Side-chain substitutions in an antibody Fv directed at a bacterial anti-sigma factor antagonist

Target sequence: MLTVKSRQHGTATVIEPSGRIDSTTAKEFEQLIAPPLVAGSHRLVVDLSGLEYISSAGLRVFLTAAKQCKSAGGALTLCSASDGVREVFEISGFSSLFGLHDSVEAAVKVFGEATA

Starting Fv: VH: EVQLQESGPSLVKPSQTLSLTCSVTGDSVTYHAWSWIRKFPGNKLEYMGYIFYKGSTYYHPSLKSRISITRDTSKNQYYLQLNSVTTEDTATYYCARISEPYWGQGTSVTVSS VL: DIVLTQSPATLSVTPGDSVSLSCRASQSVLDILHWYQQKSHESPRLLIKYTSMLMSGIPSRFSGSGSGTDFTLSINSVETEDFGMYFCQQASTKNLTFGGGTKLEIK

Backbone model:
Amino acid sequence: MLTVKSRQHGTATVIEPSGRIDSTTAKEFEQLIAPPLVAGSHRLVVDLSGLEYISSAGLRVFLTAAKQCKSAGGALTLCSASDGVREVFEISGFSSLFGLHDSVEAAVKVFGEATA
Amino acid sequence: EVQLQESGPSLVKPSQTLSLTCSVTGDSVTYHAWSWIRKFPGNKLEYMGYIFYKGSTYYHPSLKSRISITRDTSKNQYYLQLNSVTTEDTATYYCARISEPYWGQGTSVTVSS
Amino acid sequence: DIVLTQSPATLSVTPGDSVSLSCRASQSVLDILHWYQQKSHESPRLLIKYTSMLMSGIPSRFSGSGSGTDFTLSINSVETEDFGMYFCQQASTKNLTFGGGTKLEIK
């Protein structure tokens, strides 16, 4: 099961997935984050604290979203991954593409945002 | 800049334990994932296993019963132990960071009587 | 294990030729496939990540394509520095595996 919330933090949009991103939910996740990108919200922070599991299909969604953000002059950053989720990001080489931050506050510094 | 260097014996007898050290400079073994990889005669590469930034490990299923990867964060080093070696374990052994990979130079290990 | 089958095993070419190296996976790895180069007496060097993402500092004559189970590394106008071994590697599972390699050598 997957749920996704979003909120604003300065000029950045924080995406908060909860549950699992696997082969059965990856398409749903992709669709849930697409409106911010279409609406011009290209400064994204994904708060992974509620994410229990991610598969390689889920990693691809992040890669695609990050490329879209970069092409629009923004960025996608990640934070607060559990040990298990971080391990998936590390072995795939994914963390070297984006950086994996300890907190939302650290992640938003990529955009020059003041911390709260 | 990140640098990795393997060290250890070049010759090990069958049934003994192969022990290798990877010394890391320019980064911390408490960040990223750190692996051991070997290249057999005939140029086949094999990921043996890796240790994650908080110390958890993953091992290739075929090696799971005889491999151990550990670290010493105060020395910024991580280690390979491979028990009960046979001549089929003769290979060049590399340590490498998985994410944005940096590789050591490799160390040749021969298992022979 | 996900088996990666590379072909040909050896490719003999003259500098200036354009070549394609094949990597075929035993099951889908999506696009989570990387390409390494290893020259004699050197450690492997990552050329391409995620099928087609060229790493910084790698010449633009290298490119990658494919998806799922069939992948190709292309070298447009081979240079003398390009001779060596090429390996594909998948990271779609925790059990990371390499292909058997293709040797690119001078004719």
């Amino acid at each position: 099961m997957l749920t996704v919330k979003s909120r604003q933090h300065g000029t950045a949009t924080v995406i908060e997935p909860s549950g699992r991103i696997d082969s059965t939910t990856a398409k749903e996740f992709e669709q849930l984050i697409a409106p911010p990108l279409v609406a011009g919200s290209h400064r994204l922070v994904v708060d992974l604290s509620g994410l229990e599991y991610i598969s390689s299909a889920g990693l691809r969604v992040f890669l695609t979203a990050a490329k879209q953000c970069k092409s629009a002059g923004g960025a996608l950053t990640l934070c607060s991954a559990s040990d298990g989720v971080r391990e998936v990001f590390e072995i795939s080489g994914f963390s070297s593409l984006f950086g994996l931050h300890d907190s939302v506050e650290a992640a938003v510094k990529v955009f020059g945002e003041a911390t709260a | 800049e990140v640098q990795l260097q393997e060290s250890g014996p070049s010759l090990v007898k069958p049934s003994q334990t192969l022990s290798l050290t990877c010394s890391v400079t320019g980064d911390s073994v408490t960040y990223h994932a750190w692996s051991w990889i070997r290249k057999f005669p005939g140029n086949k590469l094999e990921y043996m296993g890796y240790i994650f930034y908080k110390g958890s490990t993953y091992y290739h299923p075929s090696l799971k019963s005889r491999i151990s990867i550990t670290r010493d964060t105060s020395k910024n080093q991580y280690y390979l132990q491979l028990n009960s070696v046979t001549t089929e374990d003769t290979a060049t052994y590399y340590c490498a960071r998985i994410s944005e990979p940096y590789w050591g130079q490799g160390t040749s290990v021969t298992v022979s009587s | 294990d996900i088996v990666l089958t590379q072909s040909p095993a050896t490719l003999s070419v003259t500098p200036g030729d354009s070549v394609s190296l094949s990597c075929r996976a035993s099951q889908s790895v999506l696009d989570i496939l990387h390409w390494y180069q290893q020259k004699s007496h050197e450690s492997p060097r990552l050329l391409i990540k995620y099928t087609s993402m060229l790493m910084s500092g790698i010449p633009s004559r290298f490119s990658g394509s494919g998806s799922g189970t069939d992948f190709t590394l292309s070298i447009n106008s081979v240079e003398t520095e390009d001779f060596g071994m090429y390996f594909c590697q998948q990271a779609s599972t925790k059990n990371l595996t390499f292909g058997g390699g293709t040797k690119l050598e001078i004719k």

The site on the anti-sigma factor antagonist is largely helical. The starting heavy chain meets target D83, R86, E87, I91, S95 and S96. The light chain covers target S56 and R60 and a hydrophobic patch formed by L63, F94 and L97. Binder residues are always marked heavy or light, and numbering is sequential along each chain. All structures and binding effects described here are computed predictions, not experimental findings.

The first candidate carries light L96M, and predicted affinity is roughly maintained. In CDR-L3, leucine only grazes target I91, whereas the longer methionine rests against it. Light I32 also gains contact with target L59, and light K94 forms a salt bridge with target E87. These additions bring no clear benefit, and the starting design is kept.

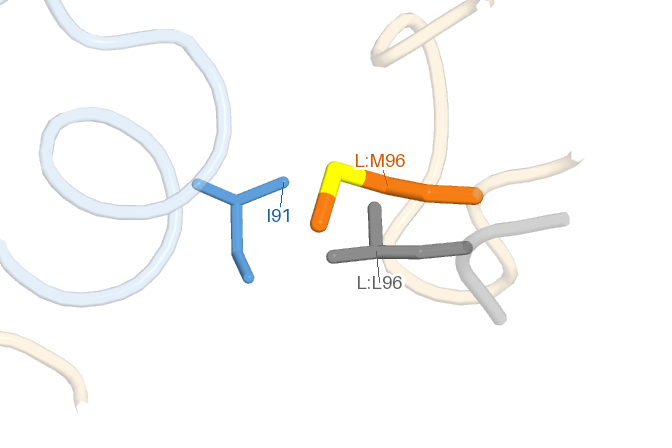
Light L96M beside target I91, with the old side chain in gray, the new one in orange and the target in blue. Here and below, any dashes link polar atoms that lie close in one sampled model; the text goes by what most predictions agree on, which may be fewer bonds.

Heavy Y53F amounts to a predicted improvement. The CDR-H2 tyrosine hydrogen-bonds to target D83 and lies against R86. Phenylalanine gives up that bond but contacts target D83, R86, E87 and E90. Charged side chains have nonpolar stems, and losing the hydroxyl may let the ring settle along them. This becomes the best design so far.

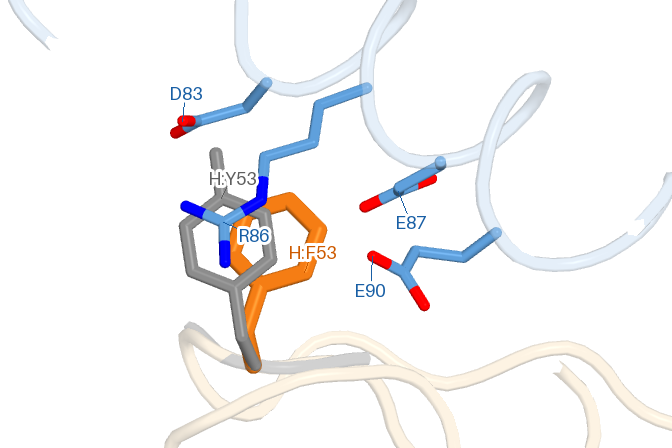
Heavy Y53F with target D83, R86, E87 and E90.

The binder is altered by heavy F53L, and its modelled grip on the target loosens. Leucine stays against target R86 but loses D83, E87 and E90. It probably covers less of the helix than the ring does, and it has no polar group to compensate. A contact gained between light Y50 and target F94 does not make up the difference, so phenylalanine stays.

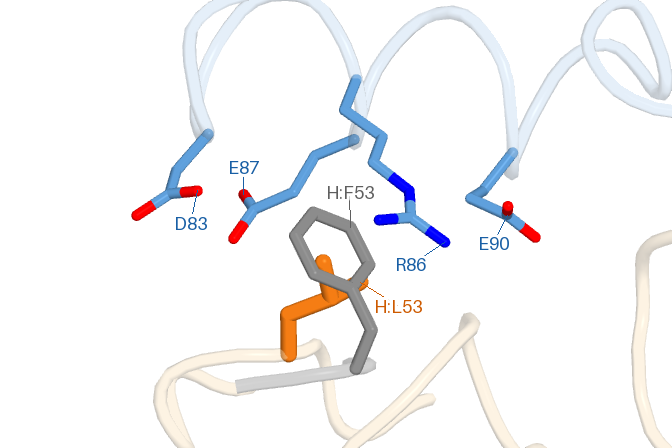
Heavy F53L with target D83, R86, E87 and E90.

The next candidate combines heavy Y50W, light Y50E and light A91G, and predicted affinity worsens greatly. Beforehand, heavy Y50 contacts target I91 and light A91 contacts target S92, while light Y50 in CDR-L2 lies against target L63 and L97 and hydrogen-bonds to the S92 backbone. The variant cannot be placed reliably, so its contacts are unknown. Glutamate beside a hydrophobic patch is a plausible liability, but no substitution can be blamed individually. None is kept.

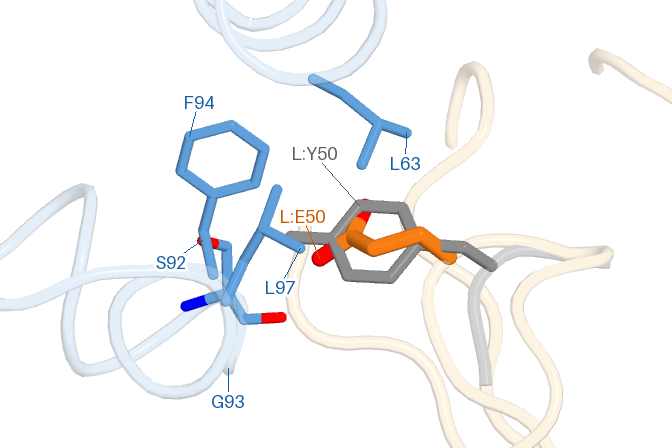
Light Y50E with target L63, S92, G93, F94 and L97.

For light L30V, the computed result is an improvement. Leucine in CDR-L1 touches target S56 and A57, and valine keeps these while adding R60. Light I32 gains target L59, and light Y50 gains packing with target F94 and a hydrogen bond to the G93 backbone. The benefit may come from a better seating of the light chain as a whole. Valine is carried forward with heavy F53.

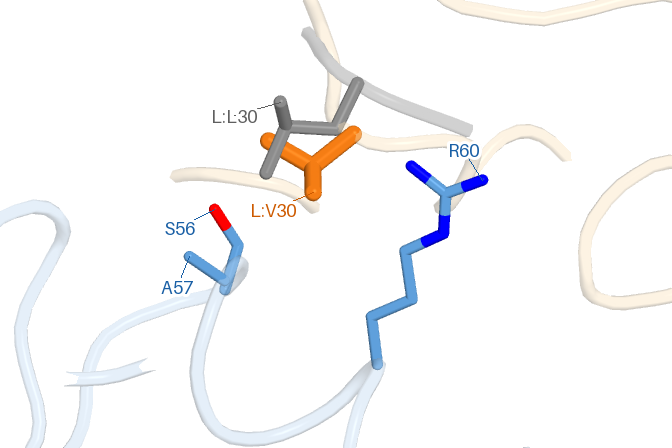
Light L30V with target S56, A57 and R60.

With heavy A33R, heavy F52N and light K49N, the binder's predicted hold becomes far weaker. Heavy F52 in CDR-H2 had rested on target E87 and I91. Heavy A33 in CDR-H1 only brushed target E90, as framework light K49 did target G93 and S96. No dependable bound structure emerges. Removing the ring or crowding the interface with arginine could be responsible, but the effects cannot be separated, and the set is dropped.

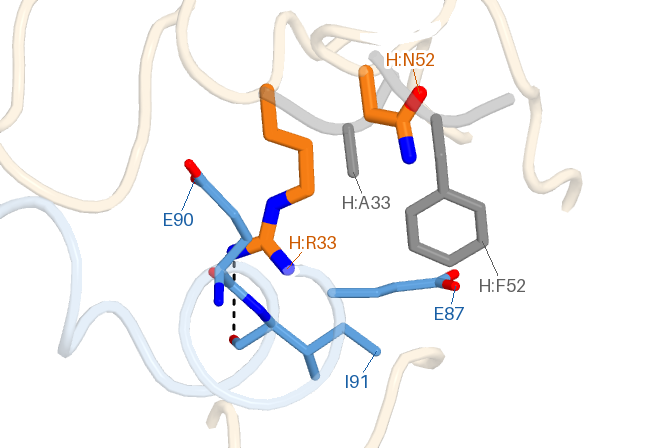
Heavy A33R and heavy F52N with target E87, E90 and I91.

Heavy S99E leaves predicted affinity about where it was. The CDR-H3 serine hydrogen-bonds to target S95 and the S96 backbone. Glutamate bonds to the side chains and backbones of both and lies against target E90, G93 and S96. However, it brings its negative charge near E90, and contacts lapse between heavy F53 and target E87, light V30 and target A57, and light I32 and target S56. Gains and costs may cancel. The best design so far is unchanged.

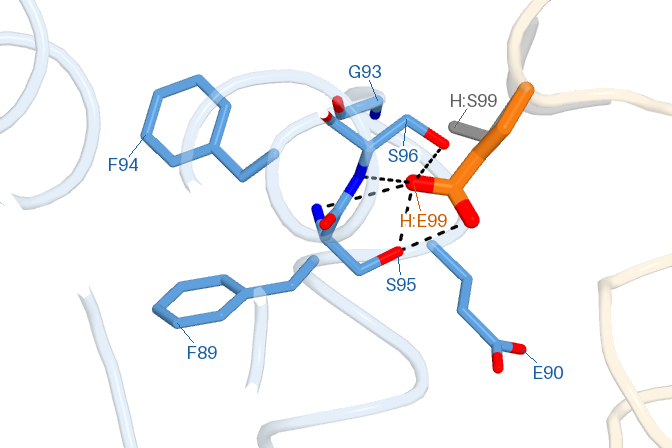
Heavy S99E with target E90, G93, S95 and S96 and their neighbours.

Together, heavy H32N, heavy E100S and light D31Q make a neutral change in predicted binding. Heavy H32 in CDR-H1 scarcely reaches target R86 and E90, while asparagine hydrogen-bonds to S95. Heavy S100 loses the glutamate's faint contact with target S96, and light Q31 replaces a salt bridge to target R60 with simple packing. Elsewhere, hydrogen bonds involving backbone form at target E90 and I91, while some packing at E87 and S56 is lost. The exchange appears even and is not adopted.

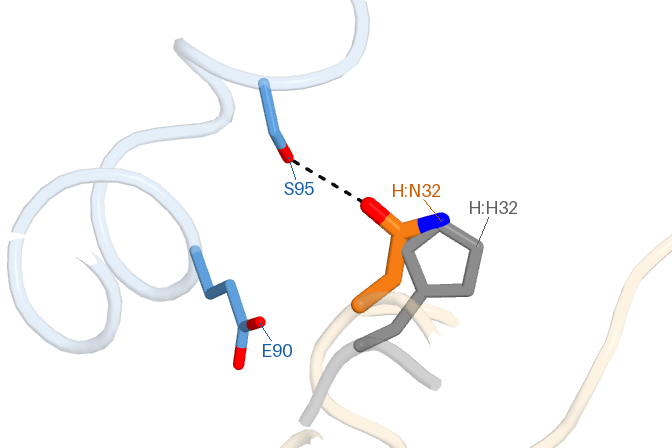
Heavy H32N with target E90 and S95.

Altering the binder by heavy H32Y keeps its expected grip much as it was. The larger ring turns histidine's marginal approach to target E90 into packing, while light V30 loses target A57. This position seems tolerant, with little to gain from the side chains tried. Histidine stays.

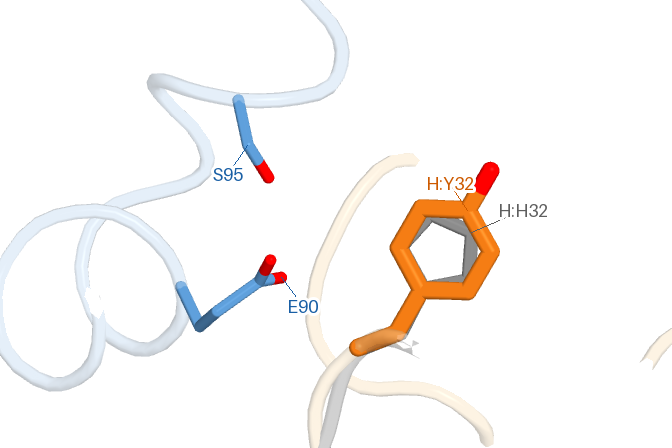
Heavy H32Y with target E90 and S95.

In the candidate with light V30Y, computed affinity is essentially maintained. Tyrosine contacts target S56, A57 and R60, just as valine does. Small size alone is therefore unlikely to explain valine's advantage over leucine, and the shared contact with R60 is a more consistent explanation. Valine is retained.

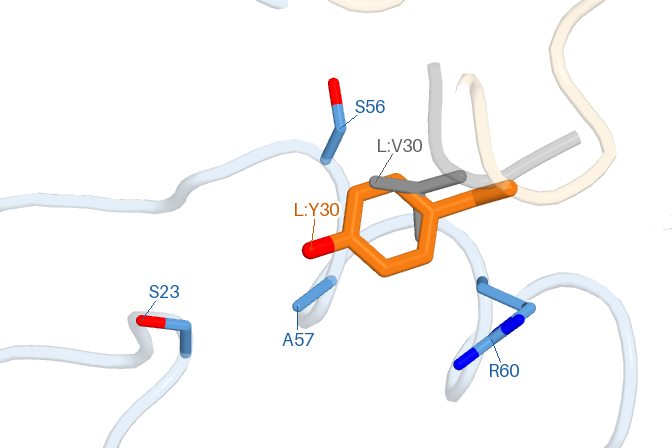
Light V30Y with target S23, S56, A57 and R60.

Heavy F52V is a predicted setback. Phenylalanine spans target E87 and I91, but valine reaches only E87, and heavy S56 loses its hydrogen bond to that glutamate. A new bond from heavy H32 to target E90 does not compensate. The ring probably both covers the hydrophobic isoleucine and helps position CDR-H2, and it is kept.

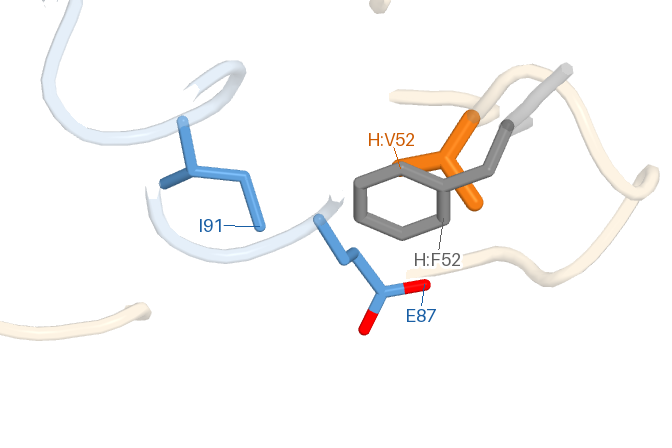
Heavy F52V with target E87 and I91.

Heavy F53L, now made in the design containing light V30, again loosens the modelled grip. Leucine touches target R86 and E90 but lacks the ring's contacts with D83 and E87, and light V30 loses target A57. The repeat supports the inference that leucine fits this charged surface less well than phenylalanine. It is not adopted.

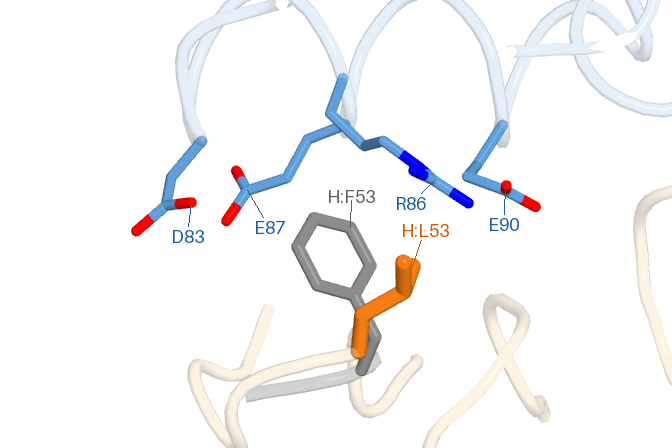
Heavy F53L beside target D83, R86, E87 and E90.

The next candidate carries heavy A33H, light Y50N and light A91Q, and predicted affinity falls sharply. Beforehand, light Y50 covers target L63, F94 and L97 and hydrogen-bonds to the backbone of S92, G93 and F94. Heavy A33 just reaches target E90, and light A91 in CDR-L3 grazes target I91 and S92. The variant's placement is too uncertain to assign contacts. Losing the ring or enlarging either alanine could disrupt the fit, but no single cause is isolated. All three substitutions are discarded.

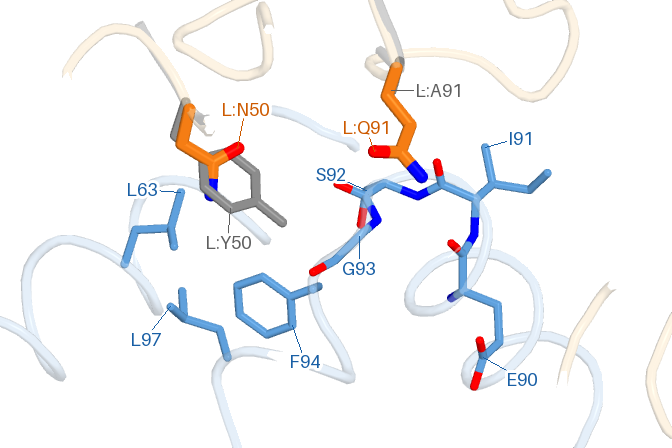
Light Y50N and light A91Q, laid onto the earlier design's pose, with target L63, E90, I91, S92, G93, F94 and L97.

The combination of heavy F53R, light D31E and light Y50F is predicted to be a neutral change. Of the ring's partners, heavy R53 keeps only target R86, whose positive charge it shares. Light E31 loses the salt bridge to target R60 and merely skims L63 and K67. Light F50 loses the tyrosine's backbone hydrogen bonds but still covers target L63, F94 and L97, along with S92 and G93. Light K94 gains contact with target I91. The contacts do not explain why the losses cost so little, though they suggest that the ring at light 50 matters more than its hydroxyl. The best design so far stands.

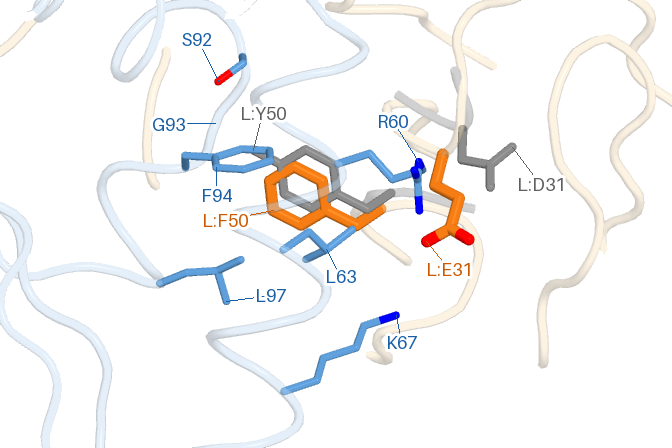
Light Y50F and light D31E with target R60, L63, K67, S92, G93, F94 and L97.

The binder is altered by heavy F53S, heavy K54R and heavy S99E, and its modelled grip tightens. Heavy S53 trades the ring's broad packing for side-chain and backbone hydrogen bonds to target E90. Beside it, heavy R54 keeps the lysine's salt bridge to target D83 and adds one to D102, although it lies against the like-charged R86. Heavy E99 again extends the serine's bonding to target S95 and S96, now without the close approach of its charge to E90. Heavy F52 gains target E90, while light Y50 loses its bonds to the target G93 and F94 backbone. Since heavy S99E alone is neutral, the gain probably depends on one or both CDR-H2 substitutions, perhaps in concert with it. All three are kept.

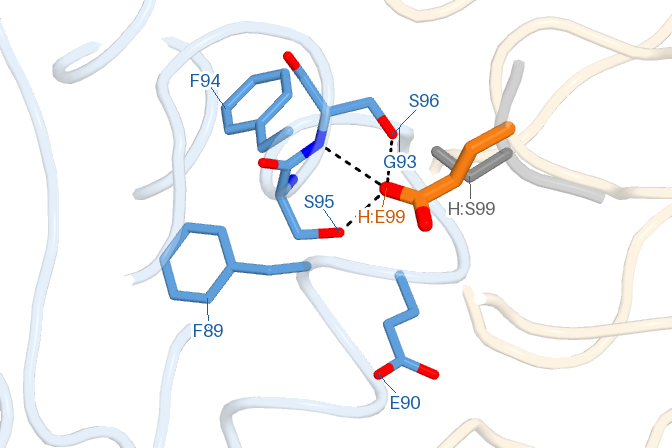
Heavy S99E with target F89, E90, G93, F94, S95 and S96.

This last candidate is the best overall. It differs from the start by heavy Y53S, heavy K54R, heavy S99E and light L30V, has a confidently modelled interface, and is predicted to bind far better than the starting Fv.

Final Fv: VH: EVQLQESGPSLVKPSQTLSLTCSVTGDSVTYHAWSWIRKFPGNKLEYMGYIFSRGSTYYHPSLKSRISITRDTSKNQYYLQLNSVTTEDTATYYCARIEEPYWGQGTSVTVSS VL: DIVLTQSPATLSVTPGDSVSLSCRASQSVVDILHWYQQKSHESPRLLIKYTSMLMSGIPSRFSGSGSGTDFTLSINSVETEDFGMYFCQQASTKNLTFGGGTKLEIK

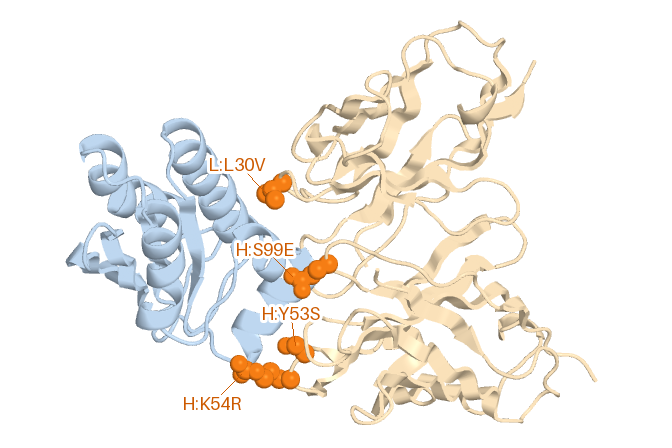
The whole final complex, with the target in pale blue, the binder in pale orange and the side chains that differ from the start as orange spheres.

The predictions favor aromatic rings on the target's hydrophobic spots: heavy F52 on target I91, supported by heavy Y50 and heavy I98, and tyrosine or possibly phenylalanine at light 50 over target L63, F94 and L97. At light 30 they favor a side chain that touches target R60, as valine and tyrosine do. Around this core, the preferred combination is polar: heavy S53 bonding to target E90, heavy R54 bridging target D83 and D102, and heavy E99 bonding to target S95 and S96. Phenylalanine also serves at heavy 53, while heavy 32, light 31 and light 96 appear tolerant. The predictions disfavor leucine at heavy 53 and valine at heavy 52. They also caution against replacing the ring at heavy 52 or light 50 with a polar side chain and against enlarging heavy A33 or light A91, although that evidence comes only from combined substitutions.